# A nanobody against a bacterial FAS1 domain

The surface we are looking at is a patchwork of helices, strands and loops, where leucines, valines and phenylalanines lie among small polar residues and a few charges. It belongs to a bacterial FAS1 domain-containing protein, and our binder is a nanobody of 122 residues. Every structure and every effect on binding you will meet here comes from computation, and none has been measured.

The target: MRKLLAPLAIVGLLVSCGGDDSDVTPSTEAASTEETTTEAPAEEATDIVAIASGNEDFSTLVAAVAAAGLVETLQGEGPFTVFAPTNEAFAALPAGLVDKLLLPENKDLLVKILTYHVVSGTVLAADVTAGDVPTVEGQNITITTDMGVKVNGATVTATDIIASNGVIHVIDAVILPPDVDPSAL

The starting nanobody: QVQLVESGGGSAQPGGSLRLSCAVSGSTSRPNFLGWFRQAPGKQRELVARINTDFGLANYADSVKGRFTISRDNGWNTVYLQSNSLKPEDSAVYYCNVQFQERGRFSTEGYWGQGTQVTVSS

Predicted structure:
Amino acid sequence: MRKLLAPLAIVGLLVSCGGDDSDVTPSTEAASTEETTTEAPAEEATDIVAIASGNEDFSTLVAAVAAAGLVETLQGEGPFTVFAPTNEAFAALPAGLVDKLLLPENKDLLVKILTYHVVSGTVLAADVTAGDVPTVEGQNITITTDMGVKVNGATVTATDIIASNGVIHVIDAVILPPDVDPSAL
Amino acid sequence: QVQLVESGGGSAQPGGSLRLSCAVSGSTSRPNFLGWFRQAPGKQRELVARINTDFGLANYADSVKGRFTISRDNGWNTVYLQSNSLKPEDSAVYYCNVQFQERGRFSTEGYWGQGTQVTVSS
């Protein structure tokens, strides 16, 4: 019936024939290496961090995630929904603030700010509703939908960037927890 | 079926301490949040503290910061609230809560214990 044919193709090849003399030993080939097959693992990173790292518009975000020590956590099982500010969004912060947040002594504050951009679970644009939503940081963000989708007033400019462990939505401003005062840095 | 049982409530003097415990059973998956809420008579239930389980981050209401500490065992079976420097304003029924992110939505599904009374003398 239908499926029986598929397996054939796989196997046929393994019949490498080198038998005669064993000769060649090497490794052979292992060859077969390969078949082996070293490919870049098929699961090459398609997680949230990998996707953000492959896009120059998120280079500041990626540097911040690395400085906060969150790379491995954001590569975890999730699922996560991340509201990702662009480099332009970071550039709109007061001058020097990003540089200060990247200093090791501000790591806890950086973690707090970055985890305020993360929501547990997968939420696609079609499922977004207005309301308050708890973030990983623990305080709520406010979603509004009456003048386009906004998160604490930041506009969502692109949605549904699918990753293996979640979803990225792009925002045009950095959102700050309500108890963080950027002027106090 | 997820069940939550609080213990450790009771009476305290101002400045005293109580340690609340919550036993969590019946869950086959990890909650996204573990937390404590409280409700004083005539008031709405308010968040006291909660932990996000993916990141291990705790968040506290302003009224308890520096005085209360939320913690858990190595898993999600027990949640604690160490309540130090108690004030009469802390008198309330304290509820343990766990929350699961609903699939495909921002909302969470929450489960509550029956509550344990904390009374701080005035």

We number straight along each chain, without an antibody numbering scheme. Mutations are always in the binder, and each mutant is built on and compared with the best design so far, the incumbent. At the outset, that is a nanobody the prediction cannot place reliably on the target.

## Phe106Arg

With Phe106Arg, the binder is predicted to bind the target less avidly. This CDR3 mutation trades an aromatic ring for a flexible, charged side chain. Neither version has a reliable placement, so contacts cannot explain the difference, and we keep Phe106.

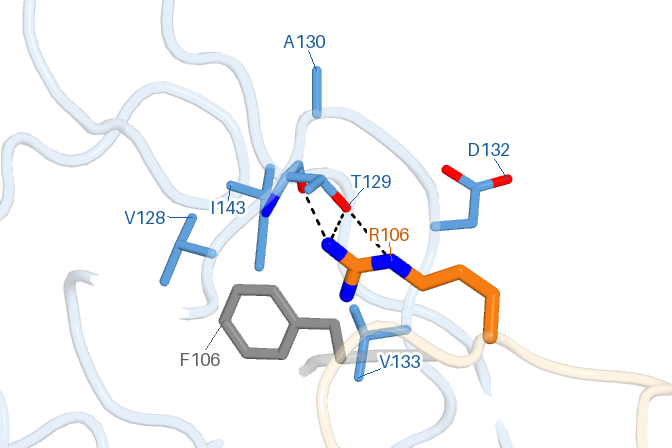
Phe106Arg near target Val128, Val133 and Ile143, with the old binder laid onto the new pose, the old side chain gray, the new one orange and target residues blue. The close-ups each come from a single predicted structure, whose polar contacts are dashed; some don't hold up in repeat predictions, and the text doesn't count them.

## Asn52Thr

With Asn52Thr, the predicted affinity falls. We are now in CDR2, replacing a small amide with a branched alcohol. The complex remains too uncertain to tell us why, and the starting design stays.

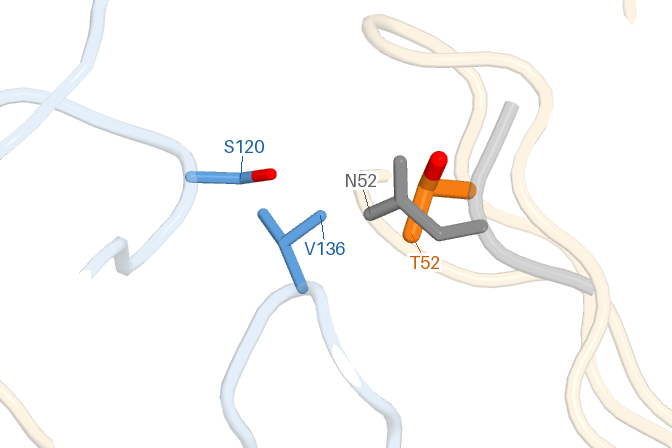
Asn52Thr with target Ser120 and Val136.

## Asn52His

Binding strength for the Asn52His mutant seems, in the model, higher than for the incumbent. Where we had no dependable placement, we now see His52 hydrogen bonding to target Ser120 and resting against target Val136. An imidazole offers both polar nitrogens and a flat face, so it plausibly serves these unlike neighbours better than asparagine or threonine can. This becomes the incumbent.

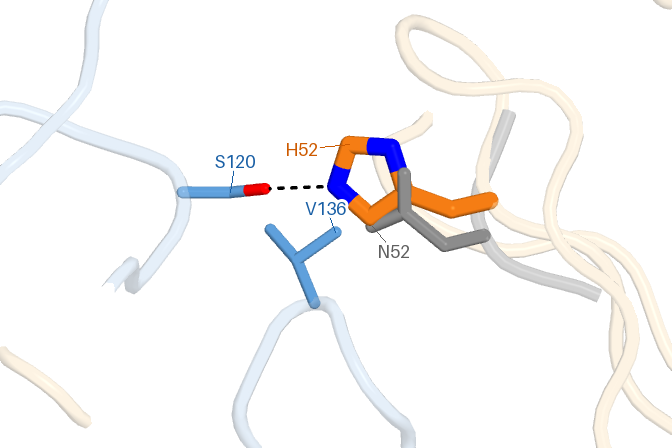
Asn52His with target Ser120 and Val136.

## Arg30Lys

Arg30Lys is expected to leave binding about as it is. In CDR1, Arg30 forms a salt bridge with target Glu77 and a hydrogen bond to the backbone of target Gly78. Lysine keeps the charge but makes no lasting contact, which suggests those interactions contribute little. The incumbent stands.

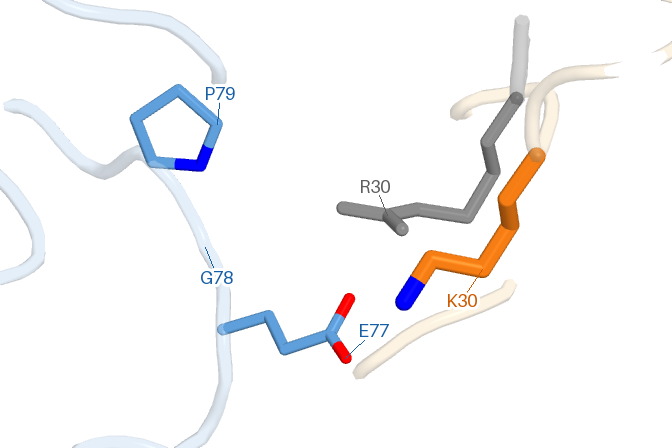
Arg30Lys with target Glu77, Gly78 and Pro79.

## Phe33Ser

With Phe33Ser, the binder is predicted to bind much less avidly. Phe33, also in CDR1, only grazes target Pro134, Thr135 and Val136, yet with serine the complex loses its reliable placement. So light a contact hardly explains so large a loss; perhaps the ring also supports the binder's own loops. We keep it.

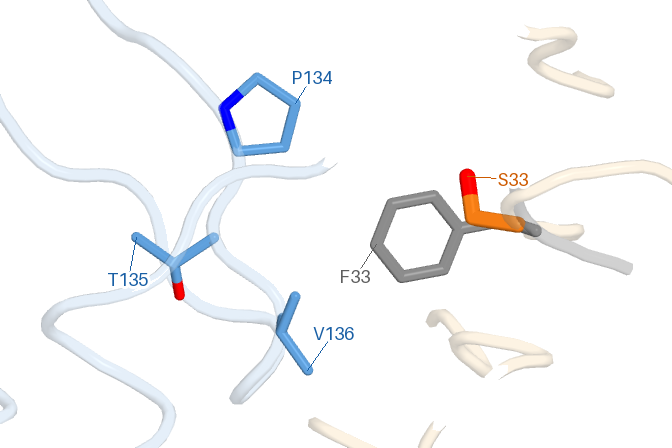
Phe33Ser with target Pro134, Thr135 and Val136.

## His52Asn, Leu57Phe, Phe106Trp and Thr108Val

With His52Asn, Leu57Phe, Phe106Trp and Thr108Val together, the computed affinity falls sharply. In the incumbent, Leu57 of CDR2 lies against target Val111 and Thr115, and Thr108 of CDR3 brushes target Pro134. Phe106 nestles among the target's Phe83, Val119, Val123, Val128, Val133 and Ile143, a thoroughly hydrophobic setting that may, in hindsight, explain the result with arginine.

The mutant cannot be placed with confidence. Giving up His52 is an obvious suspect, but the larger rings might also crowd the interface, and we cannot apportion the blame. None of these mutations is kept.

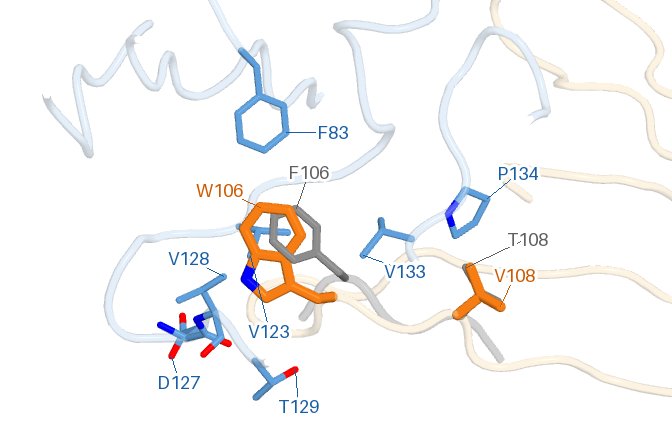
Phe106Trp and Thr108Val with target residues including Phe83, Val123, Val128, Val133 and Pro134.

## Leu57Val

Modelled binding for the Leu57Val mutant seems stronger than for the incumbent. Leucine presses against the target helix at Val111 and Thr115, whereas valine touches both lightly and also skims target Val136 and Glu137. A shorter hydrophobic side chain may let CDR2 settle more comfortably between helix and loop, though that is an inference. We carry Val57 forward.

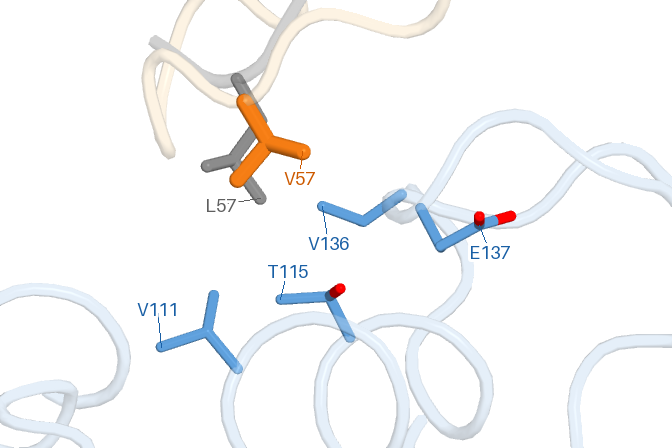
Leu57Val with target Val111, Thr115, Val136 and Glu137.

## His52Arg

His52Arg is expected to weaken binding greatly. Histidine's hydrogen bond to target Ser120 and its contact with target Val136 give way to a complex with no trustworthy arrangement. Arginine can donate hydrogen bonds too, but it is long and charged, so the position seems to ask for a particular size and shape as well as polarity. His52 stays.

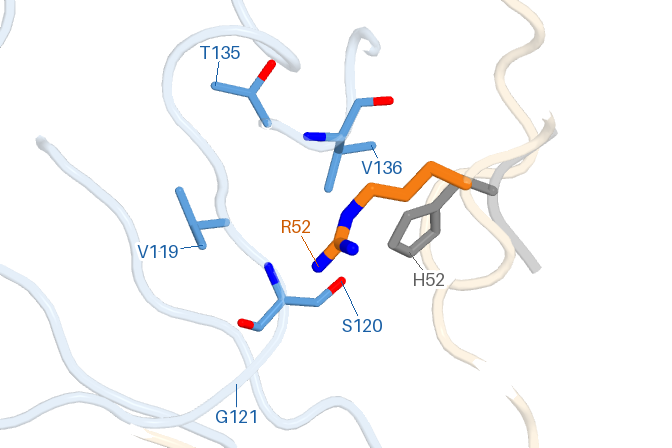
His52Arg, laid onto the earlier design's pose, with target residues including Ser120, Gly121 and Val136.

## Arg30Lys, Gln101Ser, Arg103Pro and Arg105Ser

With Arg30Lys, Gln101Ser, Arg103Pro and Arg105Ser, the binder is predicted to bind more avidly. In CDR3, Gln101 leans on target Ser120 and Gly121, while its replacement hydrogen bonds to the backbone of Ser120. Ser105 skims target Thr122 as well as the Val123 that arginine brushed. Position 103 has no persistent contact either way, and Lys30 again gives up the salt bridge to target Glu77.

Smaller side chains and a stiffening proline may help CDR3 lie against the target. Lys30 was about neutral alone, which points toward CDR3, but to no single mutation there. The whole set enters the incumbent.

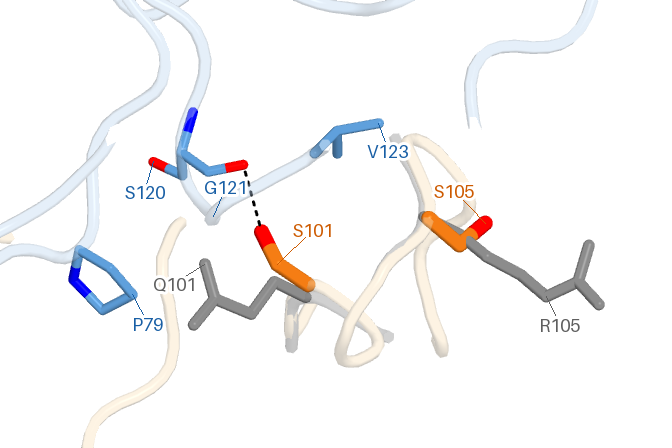
Gln101Ser and Arg105Ser with target Pro79, Ser120, Gly121 and Val123.

## Ala58Lys

With Ala58Lys, the predicted affinity drops. Neither side chain at this CDR2 position holds a contact with the target, but next door the binder's Asn59 loses its packing against target Gly138. The effect looks indirect, perhaps a small shift of the loop, and we keep alanine.

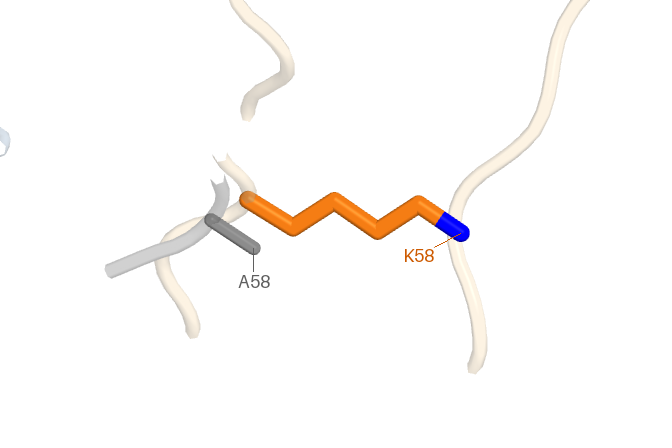
Ala58Lys, with no target residue close enough to be drawn.

## Gly104Ile

Binding strength for the Gly104Ile mutant is computed to be lower than for the incumbent. Both residues graze target Thr122, Val123 and Asp127, so the added bulk gains no new partner. Meanwhile the binder's Phe106 loses contact with target Thr81 and Val128. A bulky, branched residue may reshape CDR3 enough to disturb that ring, and Gly104 stays.

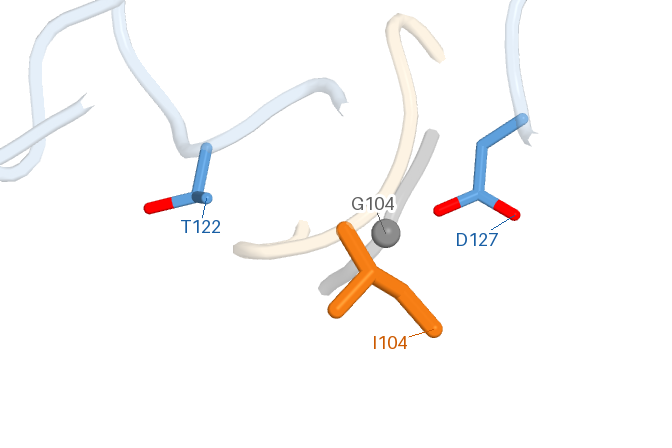
Gly104Ile with target Thr122 and Asp127.

## Gln99Met, Gly104Ser, Ser107Asp and Gly110Asp

Together, Gln99Met, Gly104Ser, Ser107Asp and Gly110Asp are expected to improve binding. All lie in CDR3, and their direct contacts change little. Met99 brushes target Pro134, where glutamine had no regular partner; Ser104 grazes the same residues as glycine; positions 107 and 110 remain unengaged.

Now look elsewhere in the binder. Pro103 gains a backbone-to-backbone hydrogen bond with target Thr122, and Asn32 goes from packing against target Ser120 to hydrogen bonding with it. Ser101 loses its bond to the Ser120 backbone, and Val57 eases off target Glu137. The loops may be settling into a better fit, though we cannot credit any one mutation. This is our new incumbent.

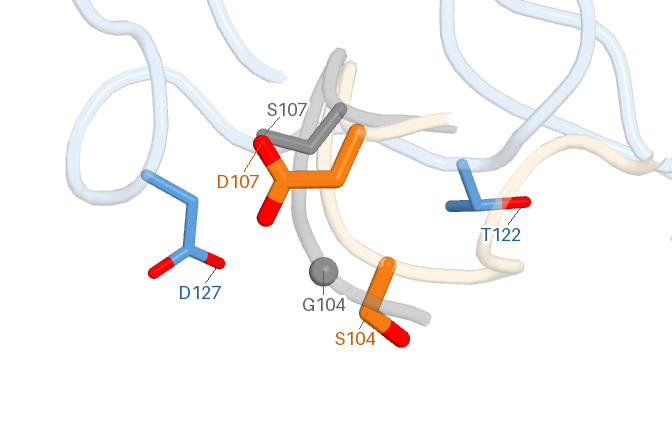
Gly104Ser and Ser107Asp with target Thr122 and Asp127.

## Ala58Lys, revisited

With Ala58Lys on this background, the binder is expected to bind far less avidly. Position 58 still has no stable partner. The binder's Asn59 again leaves target Gly138, and swaps its hydrogen bond with target Glu137 for one to that residue's backbone. Framework Lys65 loses its salt bridge to target Asp179.

Asn32 and Val57 regain packing against target Ser120 and Glu137, respectively, apparently without making up the loss. On both backgrounds, then, lysine seems to unsettle its neighbours, and Ala58 remains.

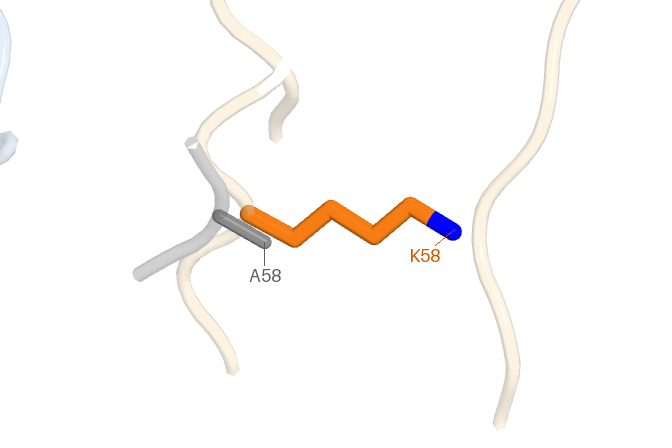
Ala58Lys on the later background, with no target residue near enough to be drawn.

## Phe33Thr, His52Tyr, Val57Met and Ser101Thr

With Phe33Thr, His52Tyr, Val57Met and Ser101Thr, the predicted affinity falls steeply. In the incumbent, Phe33 lies against target Val136 and Gly138, His52 engages target Ser120 and Val136, and Val57 and Ser101 make only glancing contacts. The mutant has no dependable placement. Earlier losses at 33 and 52 make those positions likely causes, but this combination cannot separate them from the rest, and we discard it.

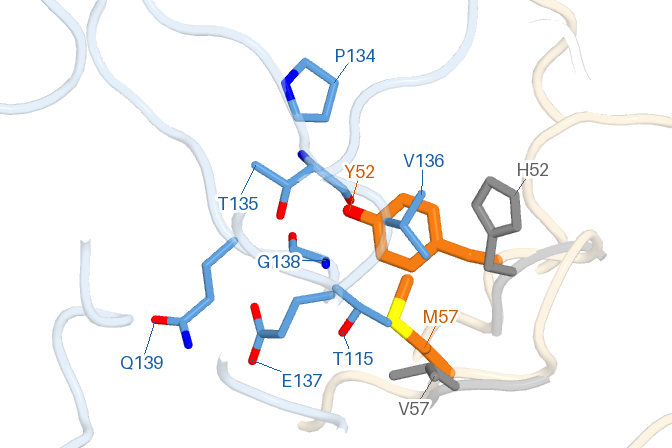
His52Tyr and Val57Met, laid onto the earlier design's pose, with target residues including Thr115, Val136 and Glu137.

## Asp54Ser, Phe55Ala, Asn59Gly and Met99Val

Modelled binding for the mutant with Asp54Ser, Phe55Ala, Asn59Gly and Met99Val seems far weaker than for the incumbent. Phe55 of CDR2 sits among the target's Leu70, Thr73, Leu74, Phe80, Thr115, Val118 and Val136, with Asp54 also against Phe80. Asn59 engages target Glu137 and Gly138, and Met99 skims target Pro134.

After the mutations, the binder can no longer be placed reliably. Alanine would leave the hydrophobic hollow around Phe55 largely empty, a plausible cause that is not tested alone. The incumbent stays.

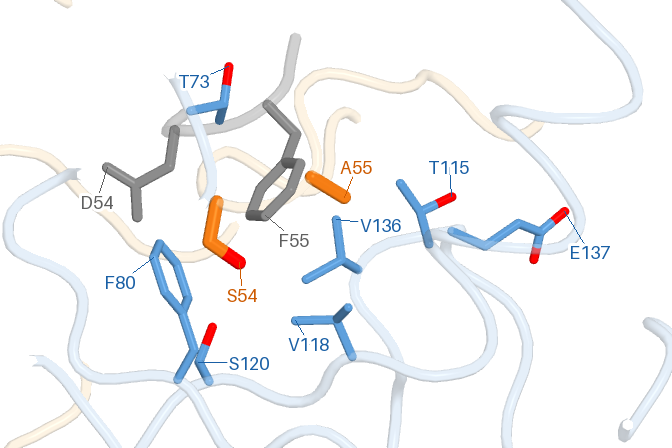
Phe55Ala and Asp54Ser, laid onto the earlier design's pose, with target residues including Thr73, Phe80, Val118 and Val136.

## The resulting design

Our best design carries Arg30Lys, Asn52His, Leu57Val, Gln99Met, Gln101Ser, Arg103Pro, Gly104Ser, Arg105Ser, Ser107Asp and Gly110Asp. It is predicted to bind far better than the start, through a confidently modelled interface.

Its sequence: QVQLVESGGGSAQPGGSLRLSCAVSGSTSKPNFLGWFRQAPGKQRELVARIHTDFGVANYADSVKGRFTISRDNGWNTVYLQSNSLKPEDSAVYYCNVMFSEPSSFDTEDYWGQGTQVTVSS

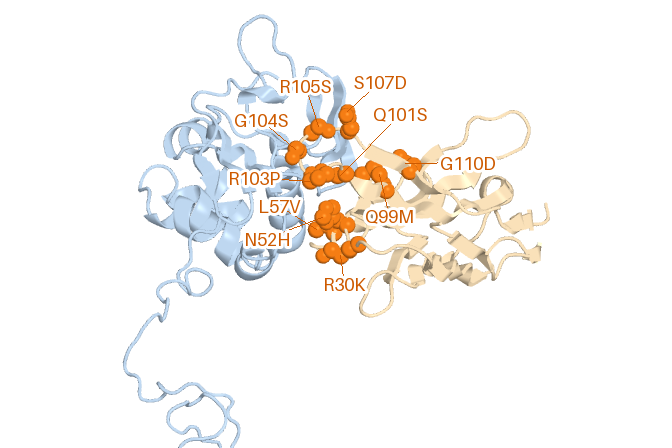
The whole final complex, with the target pale blue, the binder pale orange and side chains that differ from the start as orange spheres.

## What this target wants

The predictions favor a phenylalanine in each of two hydrophobic patches: binder Phe55 by target Leu70, Leu74, Phe80 and Val118, and binder Phe106 by target Val119, Val123, Val128, Val133 and Ile143. The case for Phe55 rests mainly on its contacts. Between the patches, they favor histidine at 52, meeting target Ser120 and Val136, with Phe33 alongside and a compact valine at 57.

Polar contacts complete the modelled interface. Binder Asn32 bonds to target Ser120, Arg50 to the Gly138 backbone, Asn59 to Glu137, and the Pro103 backbone to that of Thr122. Binder Lys65 pairs with target Asp179, although the binder's Asp62 puts a like charge nearby. The salt bridge from position 30 appears dispensable.

The predictions argue against arginine at 106, serine at 33, and threonine, arginine or a return to asparagine at 52. They also favor keeping 58 and 104 small: lysine and isoleucine there gain nothing themselves and seem to cost other residues their hold on the target.